The target is elongation factor 1-beta from the TACK group.

Target sequence: MGKVLVLVRLLPEDVETTPETLLERVKEKLPEIYEVLRHQAEPIAFGLQALRMIIAMPEEYIGGTNELEEILSQVQGVSQVDVLNVSRAL

Starting nanobody, numbered sequentially: QVQLQESGGGLVQAGGSLRLSCAASGTLTDMSVMGWYRQAPGKEREFVATILGEDYPNYADSVKGRFTISRDNAKNTVYLQMNSLKPEDTAVYYCAVDKEFRGRFDYWGQGTQVTVSS

All binding outcomes here were computed from predicted structures, and nothing was measured.

The first trial made L52A and G53Q in CDR2 of the starting template, and the predicted effect was negative. Binder Leu52 had rested against target Ile54, while Gly53 grazed target Arg38. The variant could not be placed reliably on the target. Shortening the leucine may have cost a hydrophobic contact, though the glutamine could also have contributed.

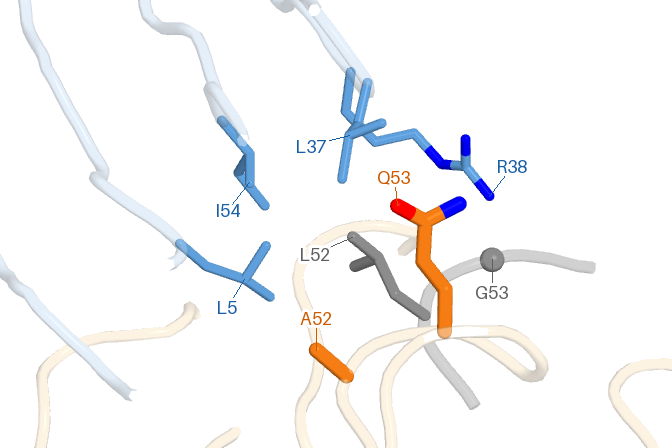
L52A and G53Q near target Arg38 and Ile54, with old side chains in gray, new ones in orange and target residues in blue. The close-ups each come from a single predicted structure, whose polar contacts are dashed; the description keeps to bonds found in a majority of the models.

Pairing Y56S with R102K was predicted to weaken binding. The binder's Tyr56 had leaned on target Leu37 and Arg38, whereas its Arg102 only brushed target Asn85. No dependable complex emerged, perhaps because serine cannot cover the surface that an aromatic ring does.

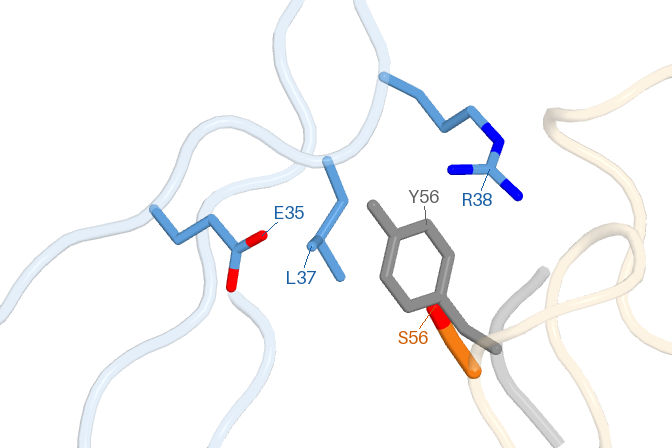
Y56S beside target Glu35, Leu37 and Arg38.

Next came M31F and D55R, with a negative predicted effect. Met31 in CDR1 had touched target Gln40 and Ile54, and Asp55 in CDR2 had formed a salt bridge with target Arg38. The new contacts were uncertain, but an arginine at 55 could have turned that attraction into repulsion.

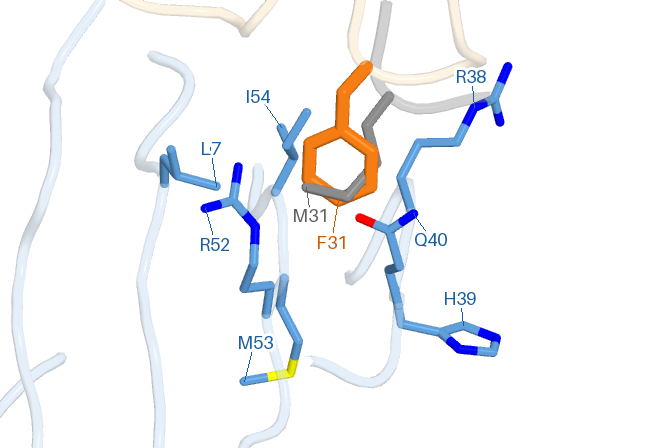
M31F among target Leu7, Gln40, Arg52 and Ile54.

G53A with F101Y was predicted to weaken binding. Binder Gly53 had little contact to lose, but Phe101 in CDR3 had nestled against target Leu5, Leu7 and Ile54, its backbone hydrogen-bonded to target Asn85. The variant's placement was unresolved. Tyrosine's hydroxyl may suit that greasy patch poorly.

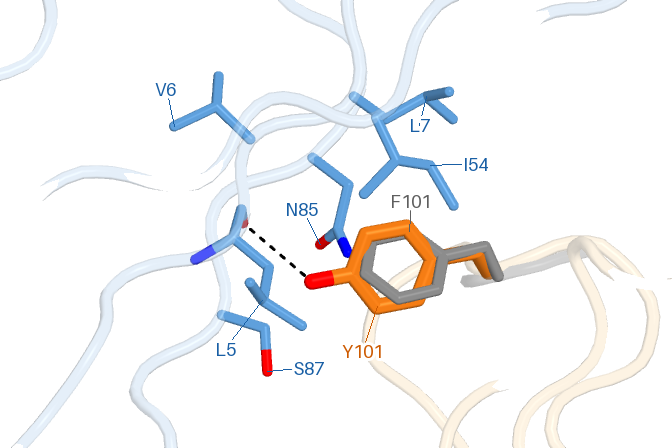
F101Y near target Leu5, Leu7, Ile54 and Asn85.

For F101M and G103Y, the predicted effect was negative. The edits replaced the binder's Phe101 ring with a flexible chain and added bulk where Gly103 had skimmed target Asn85. No trustworthy arrangement was found, so both poorer hydrophobic fit and crowding remained possible causes.

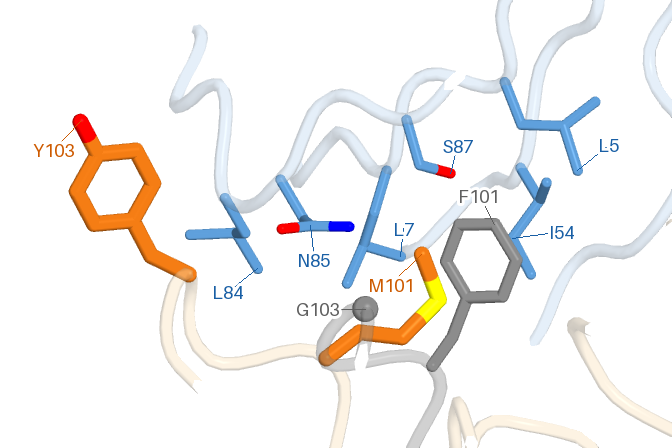
F101M and G103Y with target Leu5, Leu7, Ile54 and Asn85.

Combining M31F with G103S was predicted to strengthen binding, and this design became the template. Binder Phe31 kept methionine's contacts with target Gln40 and Ile54 and also reached Leu7, Arg38, His39, Arg52 and Met53. A broad, flat ring seems well suited to lying across these strands. Binder Ser103 also gained a hydrogen bond to target Asn85, so neither edit could take sole credit. The result did cast suspicion on D55R in the earlier M31F pairing.

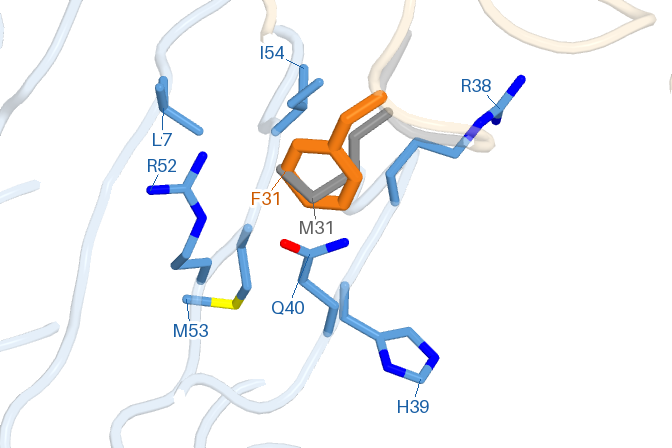
M31F with target Leu7, Arg38, His39, Gln40, Arg52, Met53 and Ile54.

On this template, F31L and E54K had a negative predicted effect. Binder Leu31 retained only target Arg52 and Ile54 from the ring's footprint, and neighboring binder Asp30 lost its backbone hydrogen bond to target Arg38. Binder Lys54, like the glutamate before it, hardly met Arg38. Reduced coverage seems the likelier cause, although the charge reversal may have mattered.

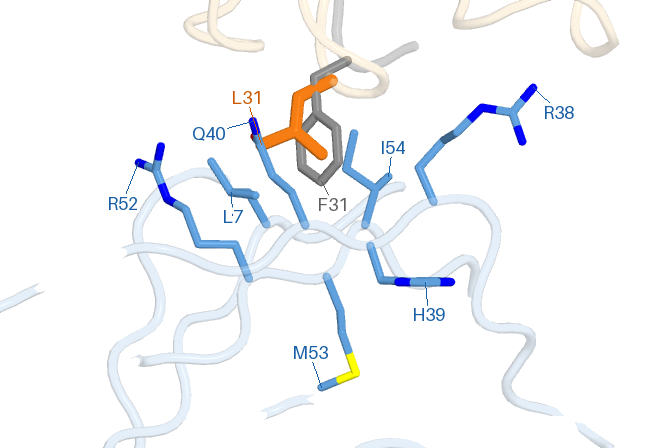
F31L near target Arg38, Arg52 and Ile54.

F31I plus E54V was predicted to weaken binding greatly. The binder gave up Phe31's wide contact and an acid at the fringe of target Arg38, and no clear binding mode remained. Isoleucine, branched close to the backbone, probably could not spread across the strands as the ring had.

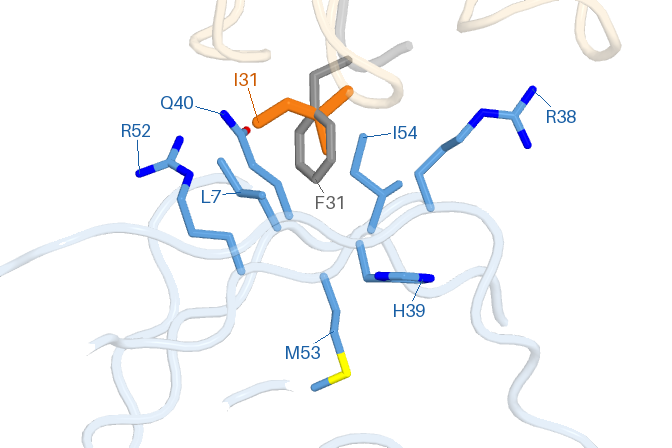
F31I among target Leu7, Gln40, Arg52 and Ile54.

The CDR2 edits I51L and L52D had a strongly negative predicted effect. Binder Ile51 had just reached target Leu90, and binder Leu52 had sat against target Ile54 and Leu90. The new geometry was uncertain, but burying a charged aspartate against those nonpolar side chains would likely be costly.

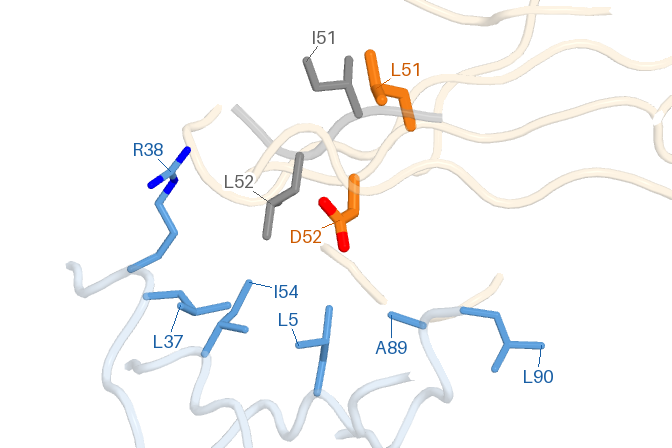
I51L and L52D near target Leu5, Ile54 and Leu90.

With F31Y and E100Y, binding was predicted to weaken sharply. In the template, Phe31 was closely surrounded by target residues, while Glu100 made only glancing contact with target Leu7 and Arg52. The variant had no reliable placement. There may be no room for a hydroxyl at 31, or the new ring at 100 may have interfered.

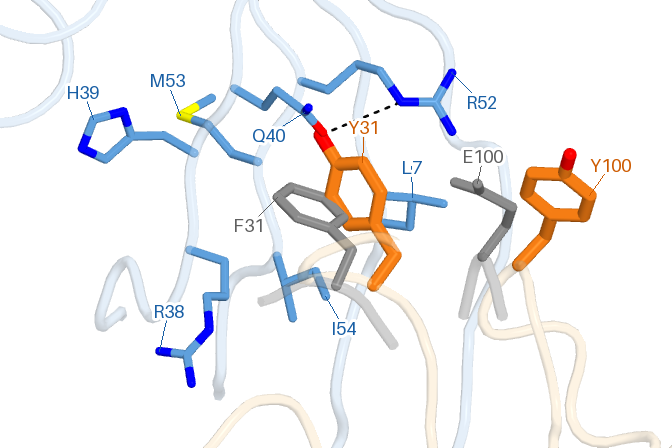
F31Y and E100Y beside target Leu7, Gln40, Arg52 and Ile54.

The predicted effect of F31L with F101H was large and negative. Both binder phenylalanines had touched target Leu7 and Ile54, with Phe101 also covering target Leu5 and Leu90. No credible complex was obtained, plausibly because a smaller leucine and a more polar histidine eroded the same hydrophobic core together.

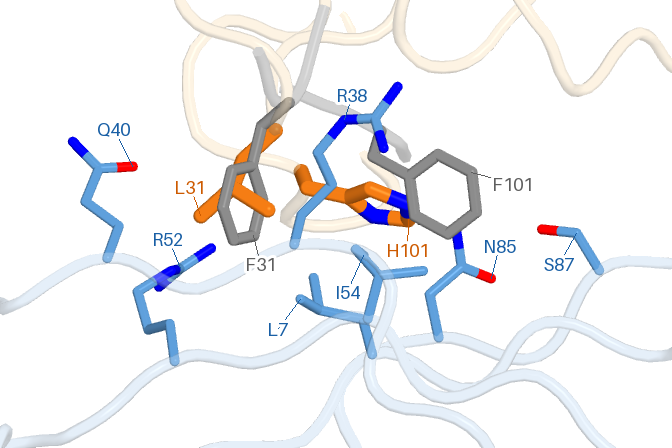
F31L and F101H around target Leu7, Ile54 and Asn85.

G53E and P57A were predicted to strengthen binding, and both entered the template. Where glycine had merely grazed target Arg38, binder Glu53 formed a salt bridge, while binder Asp55 lost its own bridge to that arginine. Binder Ala57 lightly touched target Leu90, whereas proline had made no steady contact, and binder Tyr56 gained contact with target Lys3. A better-placed acid, a less constrained loop or both could explain the gain.

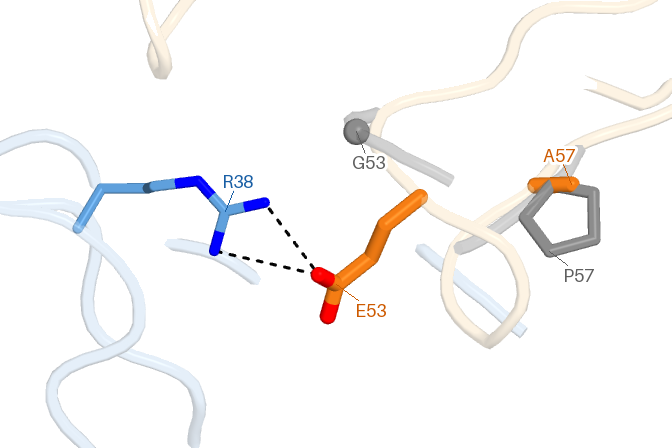
G53E and P57A with target Arg38, the old binder laid onto the new pose.

Introducing F31D and N58W had a strongly negative predicted effect. Binder Phe31 had spanned the target's strands, and binder Asn58 had hydrogen-bonded to the backbone of target Arg88. New contacts could not be assigned. Aspartate probably left the hydrophobic surface poorly covered, and bulky tryptophan was unlikely to reproduce asparagine's bond.

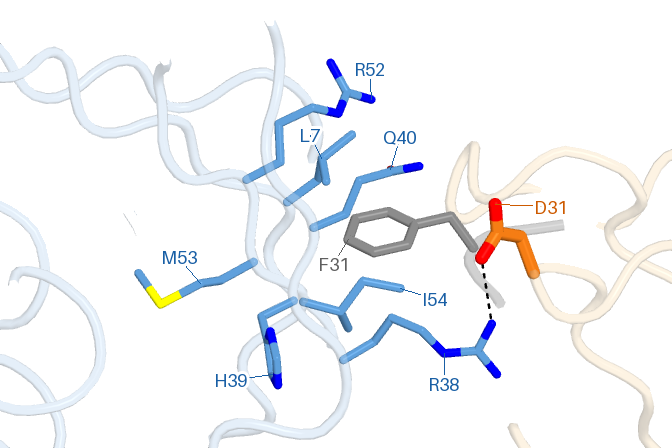
F31D among target Leu7, Arg38, Arg52 and Ile54.

F31H together with A57G was predicted to weaken binding substantially. The edits altered the binder's extensive Phe31 contact and Ala57's faint one with target Leu90, leaving no convincing fit. Histidine keeps a ring but may be too small and polar here, while glycine may have loosened CDR2.

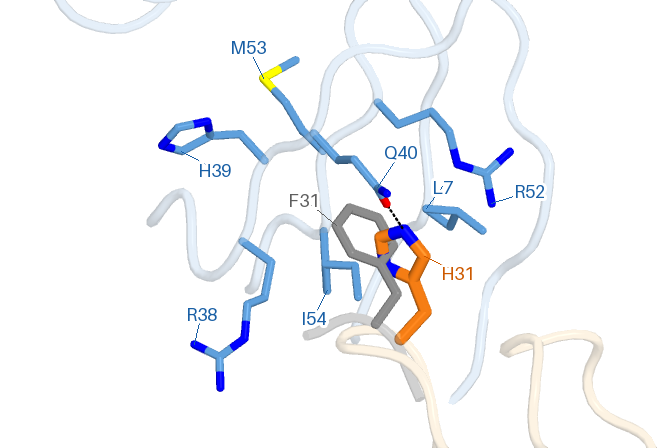
F31H near target Leu7, Gln40, Met53 and Ile54.

For D30H and F31G in CDR1, the predicted effect was heavily negative. Binder Asp30 had lain against target Arg38 and hydrogen-bonded to it through its own backbone, right beside Phe31. The variant's position was unresolved. Removing the ring presumably left a gap, though the histidine's share could not be separated out.

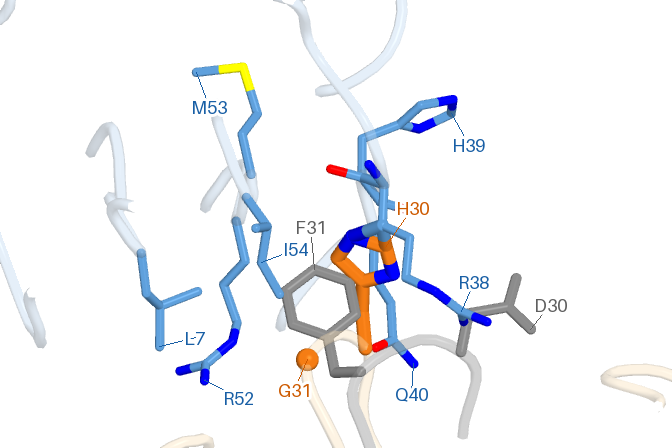
D30H and F31G beside target Arg38, His39, Gln40 and Ile54.

R102S and S103G in CDR3 had a positive predicted effect and were carried into the template. Binder Arg102 had rested on target Leu84, and binder Ser103 had hydrogen-bonded to target Asn85. Their replacements only brushed Asn85, so these contacts do not explain the gain. The Ser103 hydrogen bond was evidently dispensable in this setting.

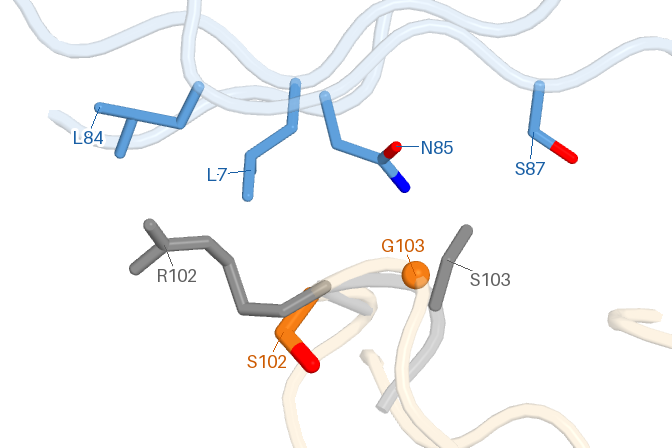
R102S and S103G near target Leu7, Leu84, Asn85 and Ser87.

S102N with G103T was predicted to weaken binding, leaving the template unchanged. Both binder positions made only marginal contact with target Asn85 before and after, which offers no clear explanation. The new side chains may have altered the loop's preferred shape.

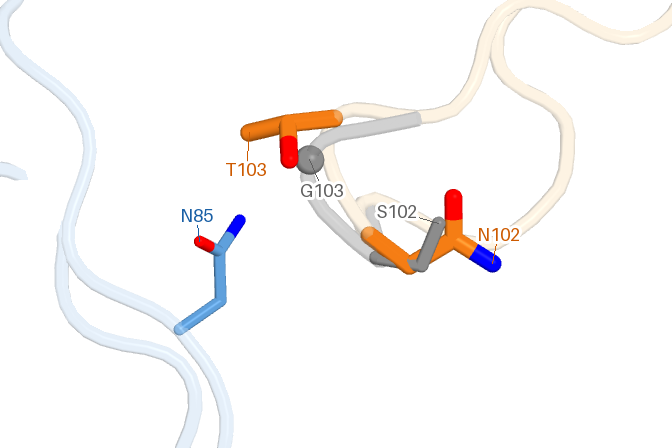
S102N and G103T beside target Asn85.

The best design carried M31F, G53E, P57A and R102S, which together were predicted to strengthen binding greatly over the start, with a confidently modelled interface.

Final sequence: QVQLQESGGGLVQAGGSLRLSCAASGTLTDFSVMGWYRQAPGKEREFVATILEEDYANYADSVKGRFTISRDNAKNTVYLQMNSLKPEDTAVYYCAVDKEFSGRFDYWGQGTQVTVSS

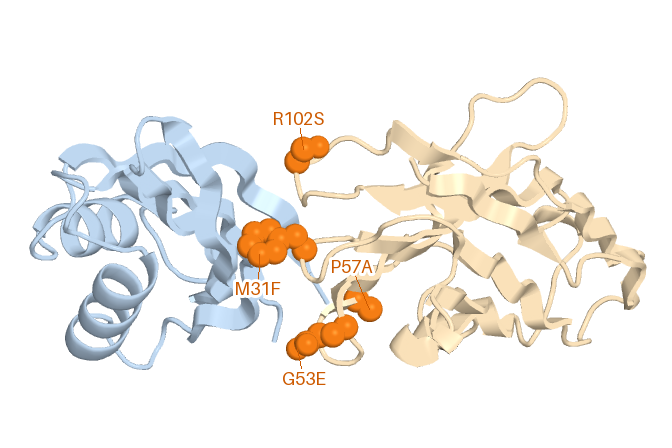
The whole final complex, with the target in pale blue, the binder in pale orange and side chains that differ from the start as orange spheres.

The predictions favor a binder that covers the target's strands with phenylalanines at 31 and 101. These rings share target Leu7 and Ile54, with binder Leu52 also meeting Ile54. Binder Tyr56 extends the cover to target Lys3, Leu5, Leu37, Ala56 and Ala89 and hydrogen-bonds to target Glu35.

Around that core, the favored design pairs acids with the target's arginines: binder Glu53 with Arg38, and binder Glu100 with Arg52. The backbones of binder Asp30, Ala57, Glu100 and Phe101 hydrogen-bond to target Arg38, Leu90, Arg52 and Asn85, respectively, while binder Asn58 holds the backbone of target Arg88. Small residues appear preferable at binder positions 102 and 103.

The predictions argue against replacing either phenylalanine, even with another ring, against shrinking binder Leu52 or Tyr56, and against putting charge at binder position 52 or positive side chains near target Arg38. Because every trial paired its edits, these preferences for individual positions remain inferences.